# Nanobody variants against a Bacillales transposase

The target was a transposase from Bacillales, possibly a single domain of it.

Target sequence: MMKIVTFKKRSIPVYYPVDQSMSVERFNDKLRELEMNFDFRKKWKRIKSVEMVRDVAILQYNDGTKLYLEVS

Starting nanobody, numbered sequentially along the chain: EVQLVESGGGLVQPGGSLRLSCAASGFTDDDYVMSWVRQAPGKGLEWVAVIFLDPDITDYVDSVKGRFTISRDNAKKSLYLQMNSLRAEDTAVYYCARIPEFGVVDLETGSDVRGQGTLVTVSS

Folding the sequences together gives this model.
Amino acid sequence: MMKIVTFKKRSIPVYYPVDQSMSVERFNDKLRELEMNFDFRKKWKRIKSVEMVRDVAILQYNDGTKLYLEVS
Amino acid sequence: EVQLVESGGGLVQPGGSLRLSCAASGFTDDDYVMSWVRQAPGKGLEWVAVIFLDPDITDYVDSVKGRFTISRDNAKKSLYLQMNSLRAEDTAVYYCARIPEFGVVDLETGSDVRGQGTLVTVSS
Repeated sequence: MMKIVTFKKRSIPVYYPVDQSMSVERFNDKLRELEMNFDFRKKWKRIKSVEMVRDVAILQYNDGTKLYLEVS
Repeated sequence: EVQLVESGGGLVQPGGSLRLSCAASGFTDDDYVMSWVRQAPGKGLEWVAVIFLDPDITDYVDSVKGRFTISRDNAKKSLYLQMNSLRAEDTAVYYCARIPEFGVVDLETGSDVRGQGTLVTVSS
């Protein structure tokens, strides 16, 4: 299931399993924590998409490399 | 304030075409992802199409792929949905919608601004 995540004026697709309401709220909370994190904001500019697997956000770059972010 | 006004709905026979328009006002920043959602009589909202700031990045619900095309004109602050090969199951009120500036949202229900809708009826 595709959703849209928007952070710092950039919107990208997020792919969830069908059954993930708690994971949505946890990801939003994590993004609020990271709003002032300059290192993360620089990385975010290059992320193409996100895949959610349980409580882990898999942030995917254009070149296929991945950043793993726990959302708990 | 931000407003969205849909137009272009009407009665059409199966196999026909319609082009929906959505006029945006109050936008001071064209950084928003936009979408079309629809609601068939007696049913919930269904996401139809989404267009990103790069207008070449689009996606559709499977049932309309190959038949519907979403587009935008950022200079005119307008969003369009070209609907071809219409079917009876496409009968619905169609809404254009703006995706919020923060967070994860569902495409069906997660918009922060939505118009009042335009009715499309596909019937012989």

All structures were modelled and all binding effects predicted from them, not measured.

## Step 1: V104Y

V104Y was predicted to weaken binding greatly. Val104, in the binder's CDR3, had nestled among target Lys3, Val5, Tyr16, Val24 and Phe27, with its backbone hydrogen-bonded to target Asn28. The tyrosine variant could not be placed reliably, suggesting that this site between strand and helix had no room for the ring. The starting design remained the incumbent.

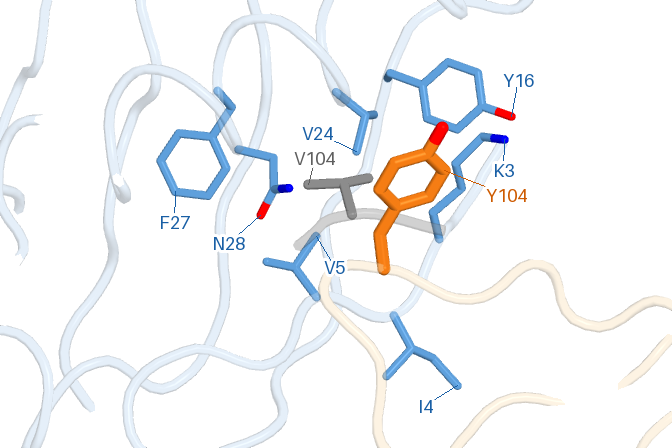
V104Y is shown near target Lys3, Val5, Tyr16, Val24 and Phe27, with the old side chain gray, the new one orange and target residues blue. Throughout, dashed lines are the polar contacts of just the one model drawn; the text follows the consensus of the predictions, so the two can differ.

## Step 2: D29Y+I99V+P100Q+F102H

D29Y+I99V+P100Q+F102H ranked about level with the incumbent and was not kept. Tyr29 gave up a salt bridge to target Lys9, Gln100 lost a backbone hydrogen bond to target Thr6, and His102 only grazed that threonine. Val99 preserved packing against target Ile4. New contacts, including those of binder Ile57 with target Pro13 and Lys48, may have offset the losses.

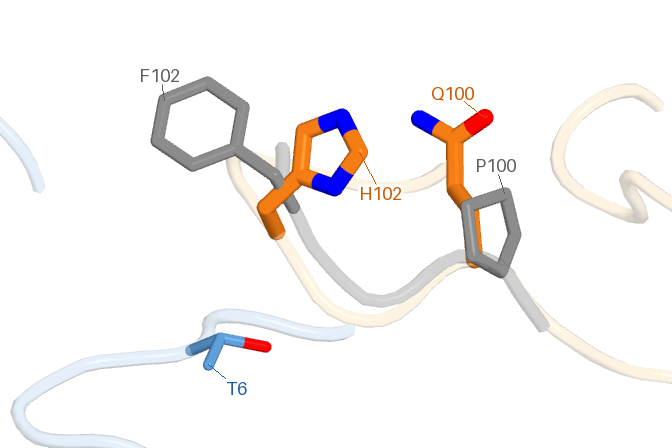
F102H and P100Q are shown beside target Thr6, with the old binder laid onto the new pose.

## Step 3: F102G

F102G outperformed the incumbent in silico and replaced it. Binder Phe102 had lain against target Phe7, Leu31 and Arg32, whereas glycine merely brushed target Thr6. Several other contacts lapsed too, but in CDR2, Ile57 met target Pro13 and Lys48, and Asp59 hydrogen-bonded to target Tyr15. Removing the ring may have let the nanobody settle into a better overall position.

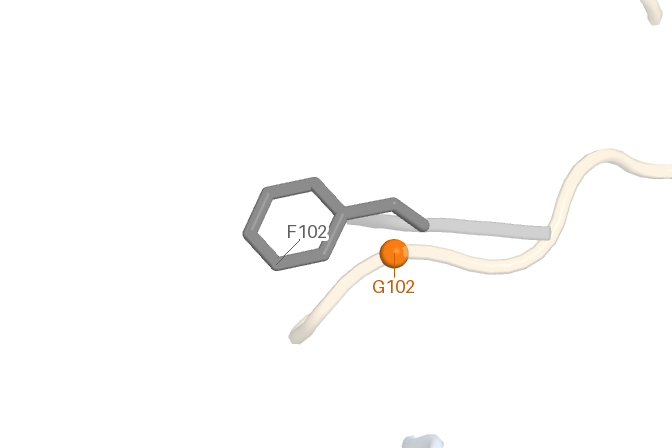
F102G is shown with the old binder laid onto the new pose.

## Step 4: D30T

The calculation was essentially indifferent to D30T. Neither side chain at this CDR1 position engaged the target steadily, and the incumbent stood.

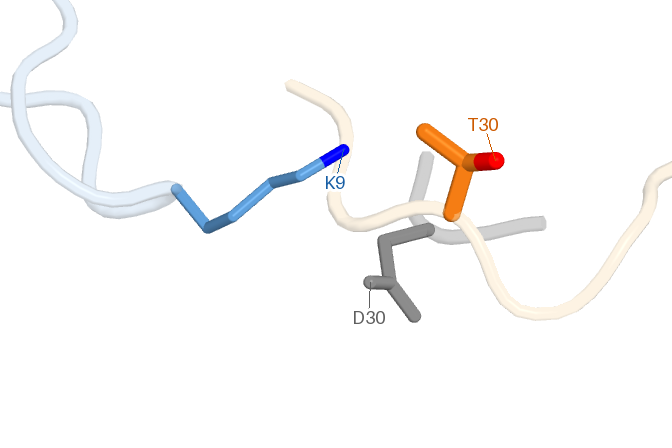
D30T is shown with target Lys9.

## Step 5: E108D

E108D left predicted binding about the same and was set aside. The swap shortened a CDR3 side chain while preserving its charge, and neither form had a lasting partner on the target.

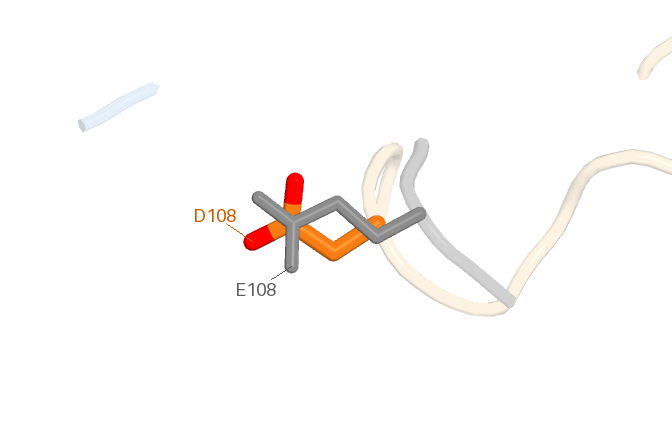
E108D is shown in close-up.

## Step 6: D30S+Y32F+F52I+V104L

D30S+Y32F+F52I+V104L ranked far worse and was dropped. In CDR2, Phe52 had spanned target Ile4, Ser11, Ile12 and Pro13, of which isoleucine reached only Pro13. Binder Leu104 retained valine's partners, and positions 30 and 32 made no steady contact before or after. Loss of the broad aromatic face was a plausible cause, although no swap was isolated.

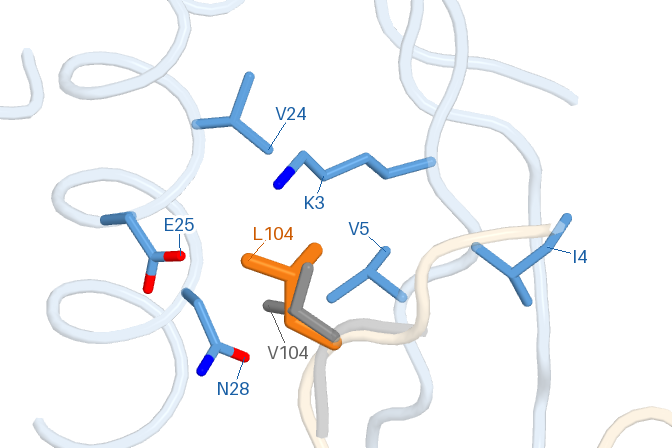
V104L is shown among target Lys3, Val5, Val24, Glu25 and Asn28.

## Step 7: L53Q

L53Q was predicted to strengthen binding greatly, and the variant became the incumbent. Leucine at this CDR2 position had found no steady partner. Glutamine rested against target Ser11 and hydrogen-bonded to both its backbone and its side chain, while framework Trp47 regained contact with target Met2. An amide can donate and accept hydrogen bonds, so it probably satisfied polar groups on the strand that leucine could not.

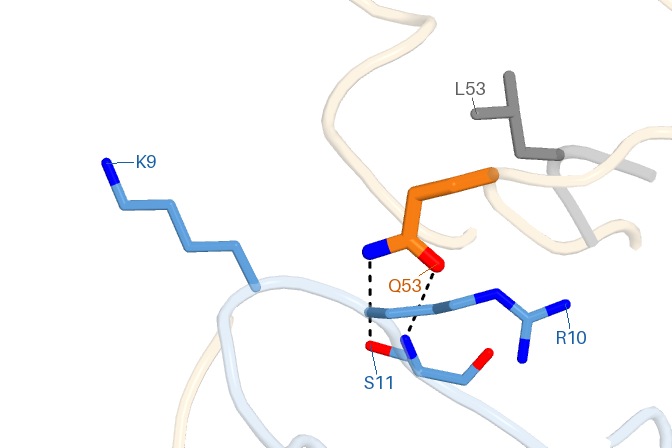
L53Q is shown beside target Lys9, Arg10 and Ser11.

## Step 8: L107T

With L107T, the ranking hardly moved, and the incumbent stayed. Threonine touched target Met2 and Ile4 as leucine had, suggesting that this CDR3 position did not need a large hydrophobic group.

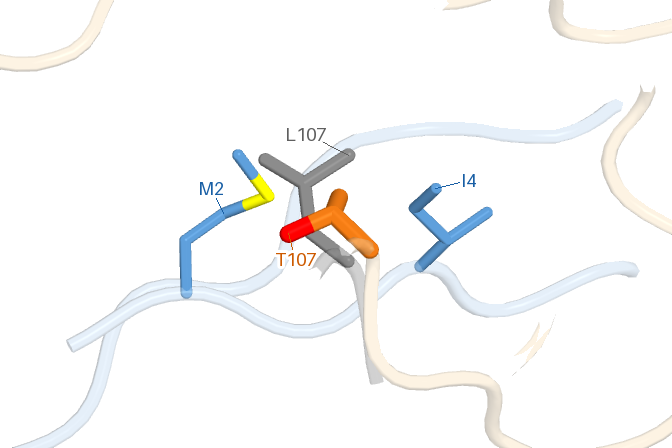
L107T is shown with target Met2 and Ile4.

## Step 9: V33Y+F52I+D54Q+G103N

V33Y+F52I+D54Q+G103N was strongly disfavored by the calculation and discarded. Binder Val33 and Phe52 had both leaned on target Ile4, Asp54 had paired with target Arg10 and Lys48, and Gly103 had shared a backbone hydrogen bond with target Thr6. No dependable arrangement emerged for the variant, so the effects of added bulk, lost charge and the missing Phe52 ring could not be separated.

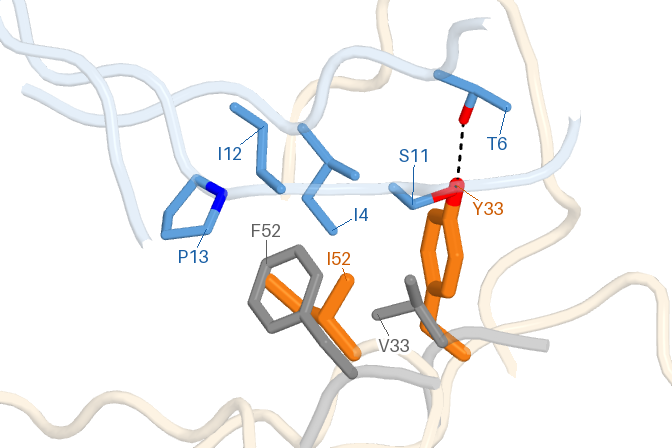
F52I and V33Y are shown with target Ile4, Thr6, Ser11, Ile12 and Pro13.

## Step 10: D29F+E101Q+L107P+E108D

D29F+E101Q+L107P+E108D was computed to be favorable, and all four swaps were carried forward. Binder Asp29 had already lost its salt bridge, and neither Phe29 nor Asp108 held the target steadily. Gln101 skimmed target Thr6, while Pro107 kept target Met2 but released Ile4. Binder Asp59 also parted from target Met2, and binder Asp106 from target Lys3.

These contacts did not explain the gain. Reduced negative charge or a stiffer CDR3 might have contributed, but no single swap could be credited.

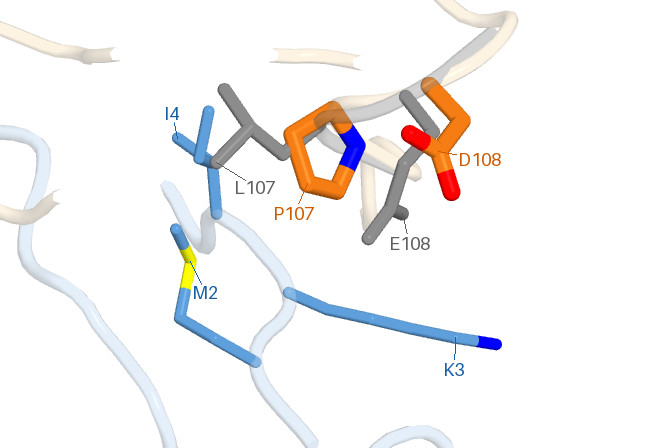
L107P and E108D are shown with target Met2, Lys3 and Ile4.

## Step 11: I57W

I57W underperformed the incumbent in silico by a wide margin and was rejected. Tryptophan kept isoleucine's contacts with target Pro13 and Lys48 and added Ser49. However, binder Gln53 lost its bond to the backbone of target Ser11, and binder Val33 left target Ile4. The bulky indole apparently gained local contact at the expense of the surrounding fit.

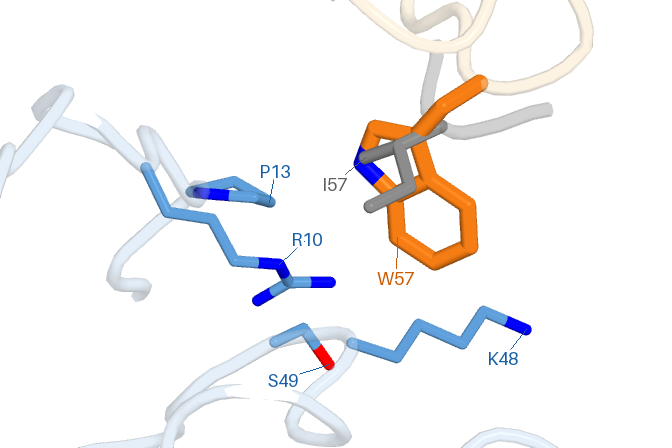
I57W is shown among target Arg10, Pro13, Lys48 and Ser49.

## Step 12: F52T

F52T was computed to be highly unfavorable, leaving the incumbent in place. Threonine held none of the ring's contacts with target Ile4, Ser11, Ile12 and Pro13, and neighboring Gln53 lost its hydrogen bonds to target Ser11. This lone swap suggested that phenylalanine both covered a largely nonpolar patch and positioned the polar contact beside it.

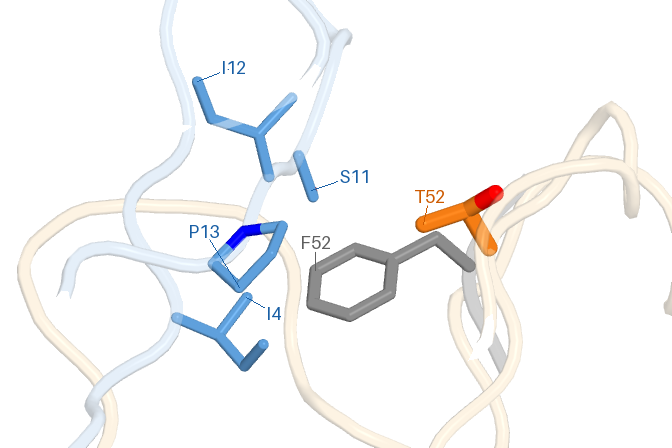
F52T is shown with target Ile4, Ser11, Ile12 and Pro13.

## Step 13: V50A+D54E+G103V+P107L

V50A+D54E+G103V+P107L was predicted to weaken binding sharply and was not adopted. Glu54 formed salt bridges with target Arg10 and Lys48, Val103 kept the backbone bond to target Thr6, and Leu107 still met target Met2. Yet Ala50 lost valine's faint contacts, Gln53 released the backbone of target Ser11, Ile99 left target Ile4, and Val104 left target Val24. A branched residue replacing Gly103 may have displaced the loop, though the other swaps could share the blame.

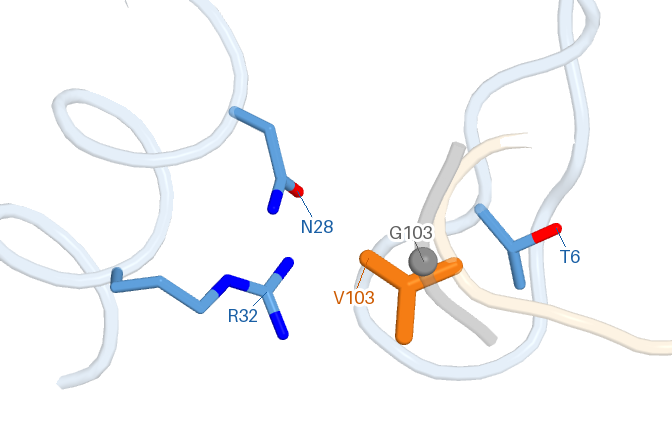
G103V is shown near target Thr6, Asn28 and Arg32.

## Step 14: F52Y+I57L+D59L+G102P

The calculation heavily disfavored F52Y+I57L+D59L+G102P, so the incumbent remained. The swaps altered two binder residues that had touched target Pro13, removed the carboxylate bonded to target Tyr15, and constrained the CDR3 backbone with proline. The modelled complex was too uncertain to show which mattered.

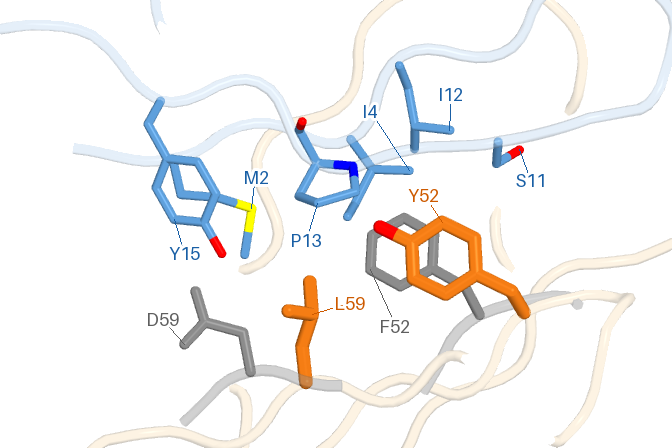
F52Y and D59L are shown with target Met2, Ile4, Pro13 and Tyr15.

## Step 15: Q53E+T58I+Q101R+G102A

Q53E+T58I+Q101R+G102A roughly tied with the incumbent in silico and was not retained. Glu53 reproduced glutamine's hydrogen bonds to target Ser11, consistent with a need for an acceptor of that reach. Binder Ile58 had no steady partner, Arg101 lightly touched target Thr6 and Lys9, and Ala102 grazed target Thr6 as glycine had.

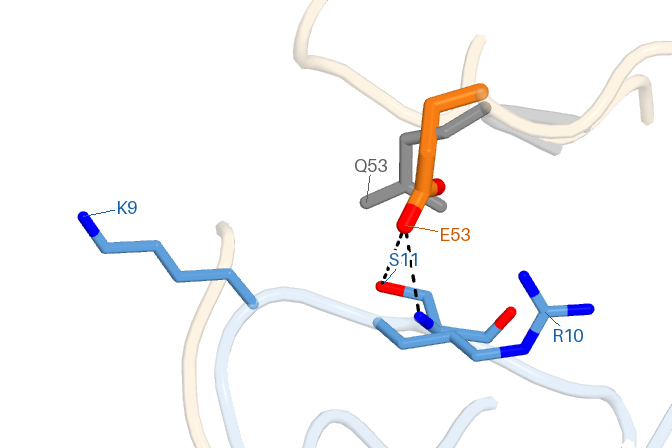
Q53E is shown beside target Lys9, Arg10 and Ser11.

## Step 16: D59G

D59G made little difference to predicted binding, and the incumbent was unchanged. Glycine surrendered aspartate's hydrogen bond and most of its contact with target Tyr15. That interaction seemed dispensable, perhaps because it barely repaid the cost of stripping water from a carboxylate.

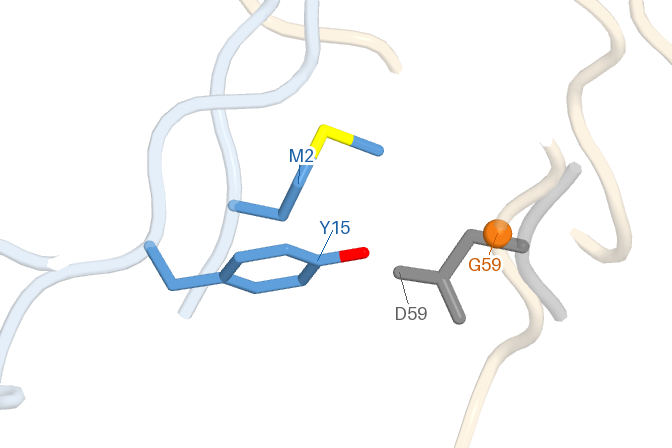
D59G is shown with target Met2 and Tyr15.

## Step 17: Q53R+I57T+G103S+P107L

Q53R+I57T+G103S+P107L ranked much worse and was dropped. Arg53 bonded to the backbone of target Lys9 instead of Ser11, and Thr57 kept target Pro13 but lost Lys48. Binder Ser103 and Leu107 preserved the contacts at their positions, while Val104 again left target Val24. Losing the Ser11 bonds was a likely cost, although a side chain at binder position 103 may also have hurt.

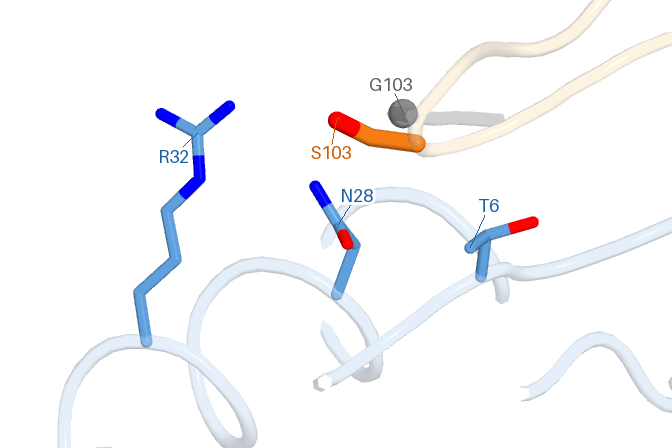
G103S is shown near target Thr6, Asn28 and Arg32.

## The final design: D29F+L53Q+E101Q+F102G+L107P+E108D

The incumbent from step 10 was the best overall and ranked far better than the start, with a confidently modelled interface.

Final sequence: EVQLVESGGGLVQPGGSLRLSCAASGFTFDDYVMSWVRQAPGKGLEWVAVIFQDPDITDYVDSVKGRFTISRDNAKKSLYLQMNSLRAEDTAVYYCARIPQGGVVDPDTGSDVRGQGTLVTVSS

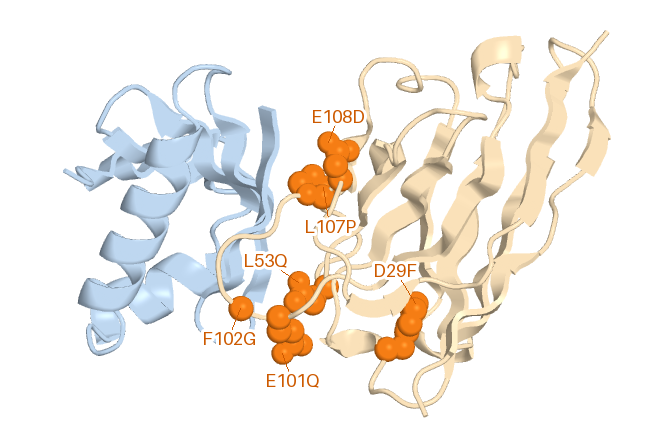
The whole final complex is shown with the target pale blue, the binder pale orange and side chains that differ from the start as orange spheres.

## What the predictions favored

In CDR2, the predictions favored phenylalanine at 52 over the target's Ile4 and Pro13 patch, next to a hydrogen-bonding residue at 53 for target Ser11. Glutamine supplied those bonds, and glutamate appeared tolerated in combination. Isoleucine at 57 suited target Pro13 and Lys48 far better than tryptophan, and binder Asp54 offered that lysine an opposite charge.

In CDR3, the favored design paired the backbones of Gly103 and Val105 with target Thr6 and Ile4, and tucked compact Val104 between the target's strand and helix. Glycine was preferred to phenylalanine at 102. Binder positions 30, 59, 107 and 108 tolerated the single swaps tried.

The calculations argued most directly against large rings at binder positions 57 and 104 and against shrinking Phe52 to threonine. Every variant that replaced Phe52 or Gly103 fared far worse, although Gly103 was never changed alone.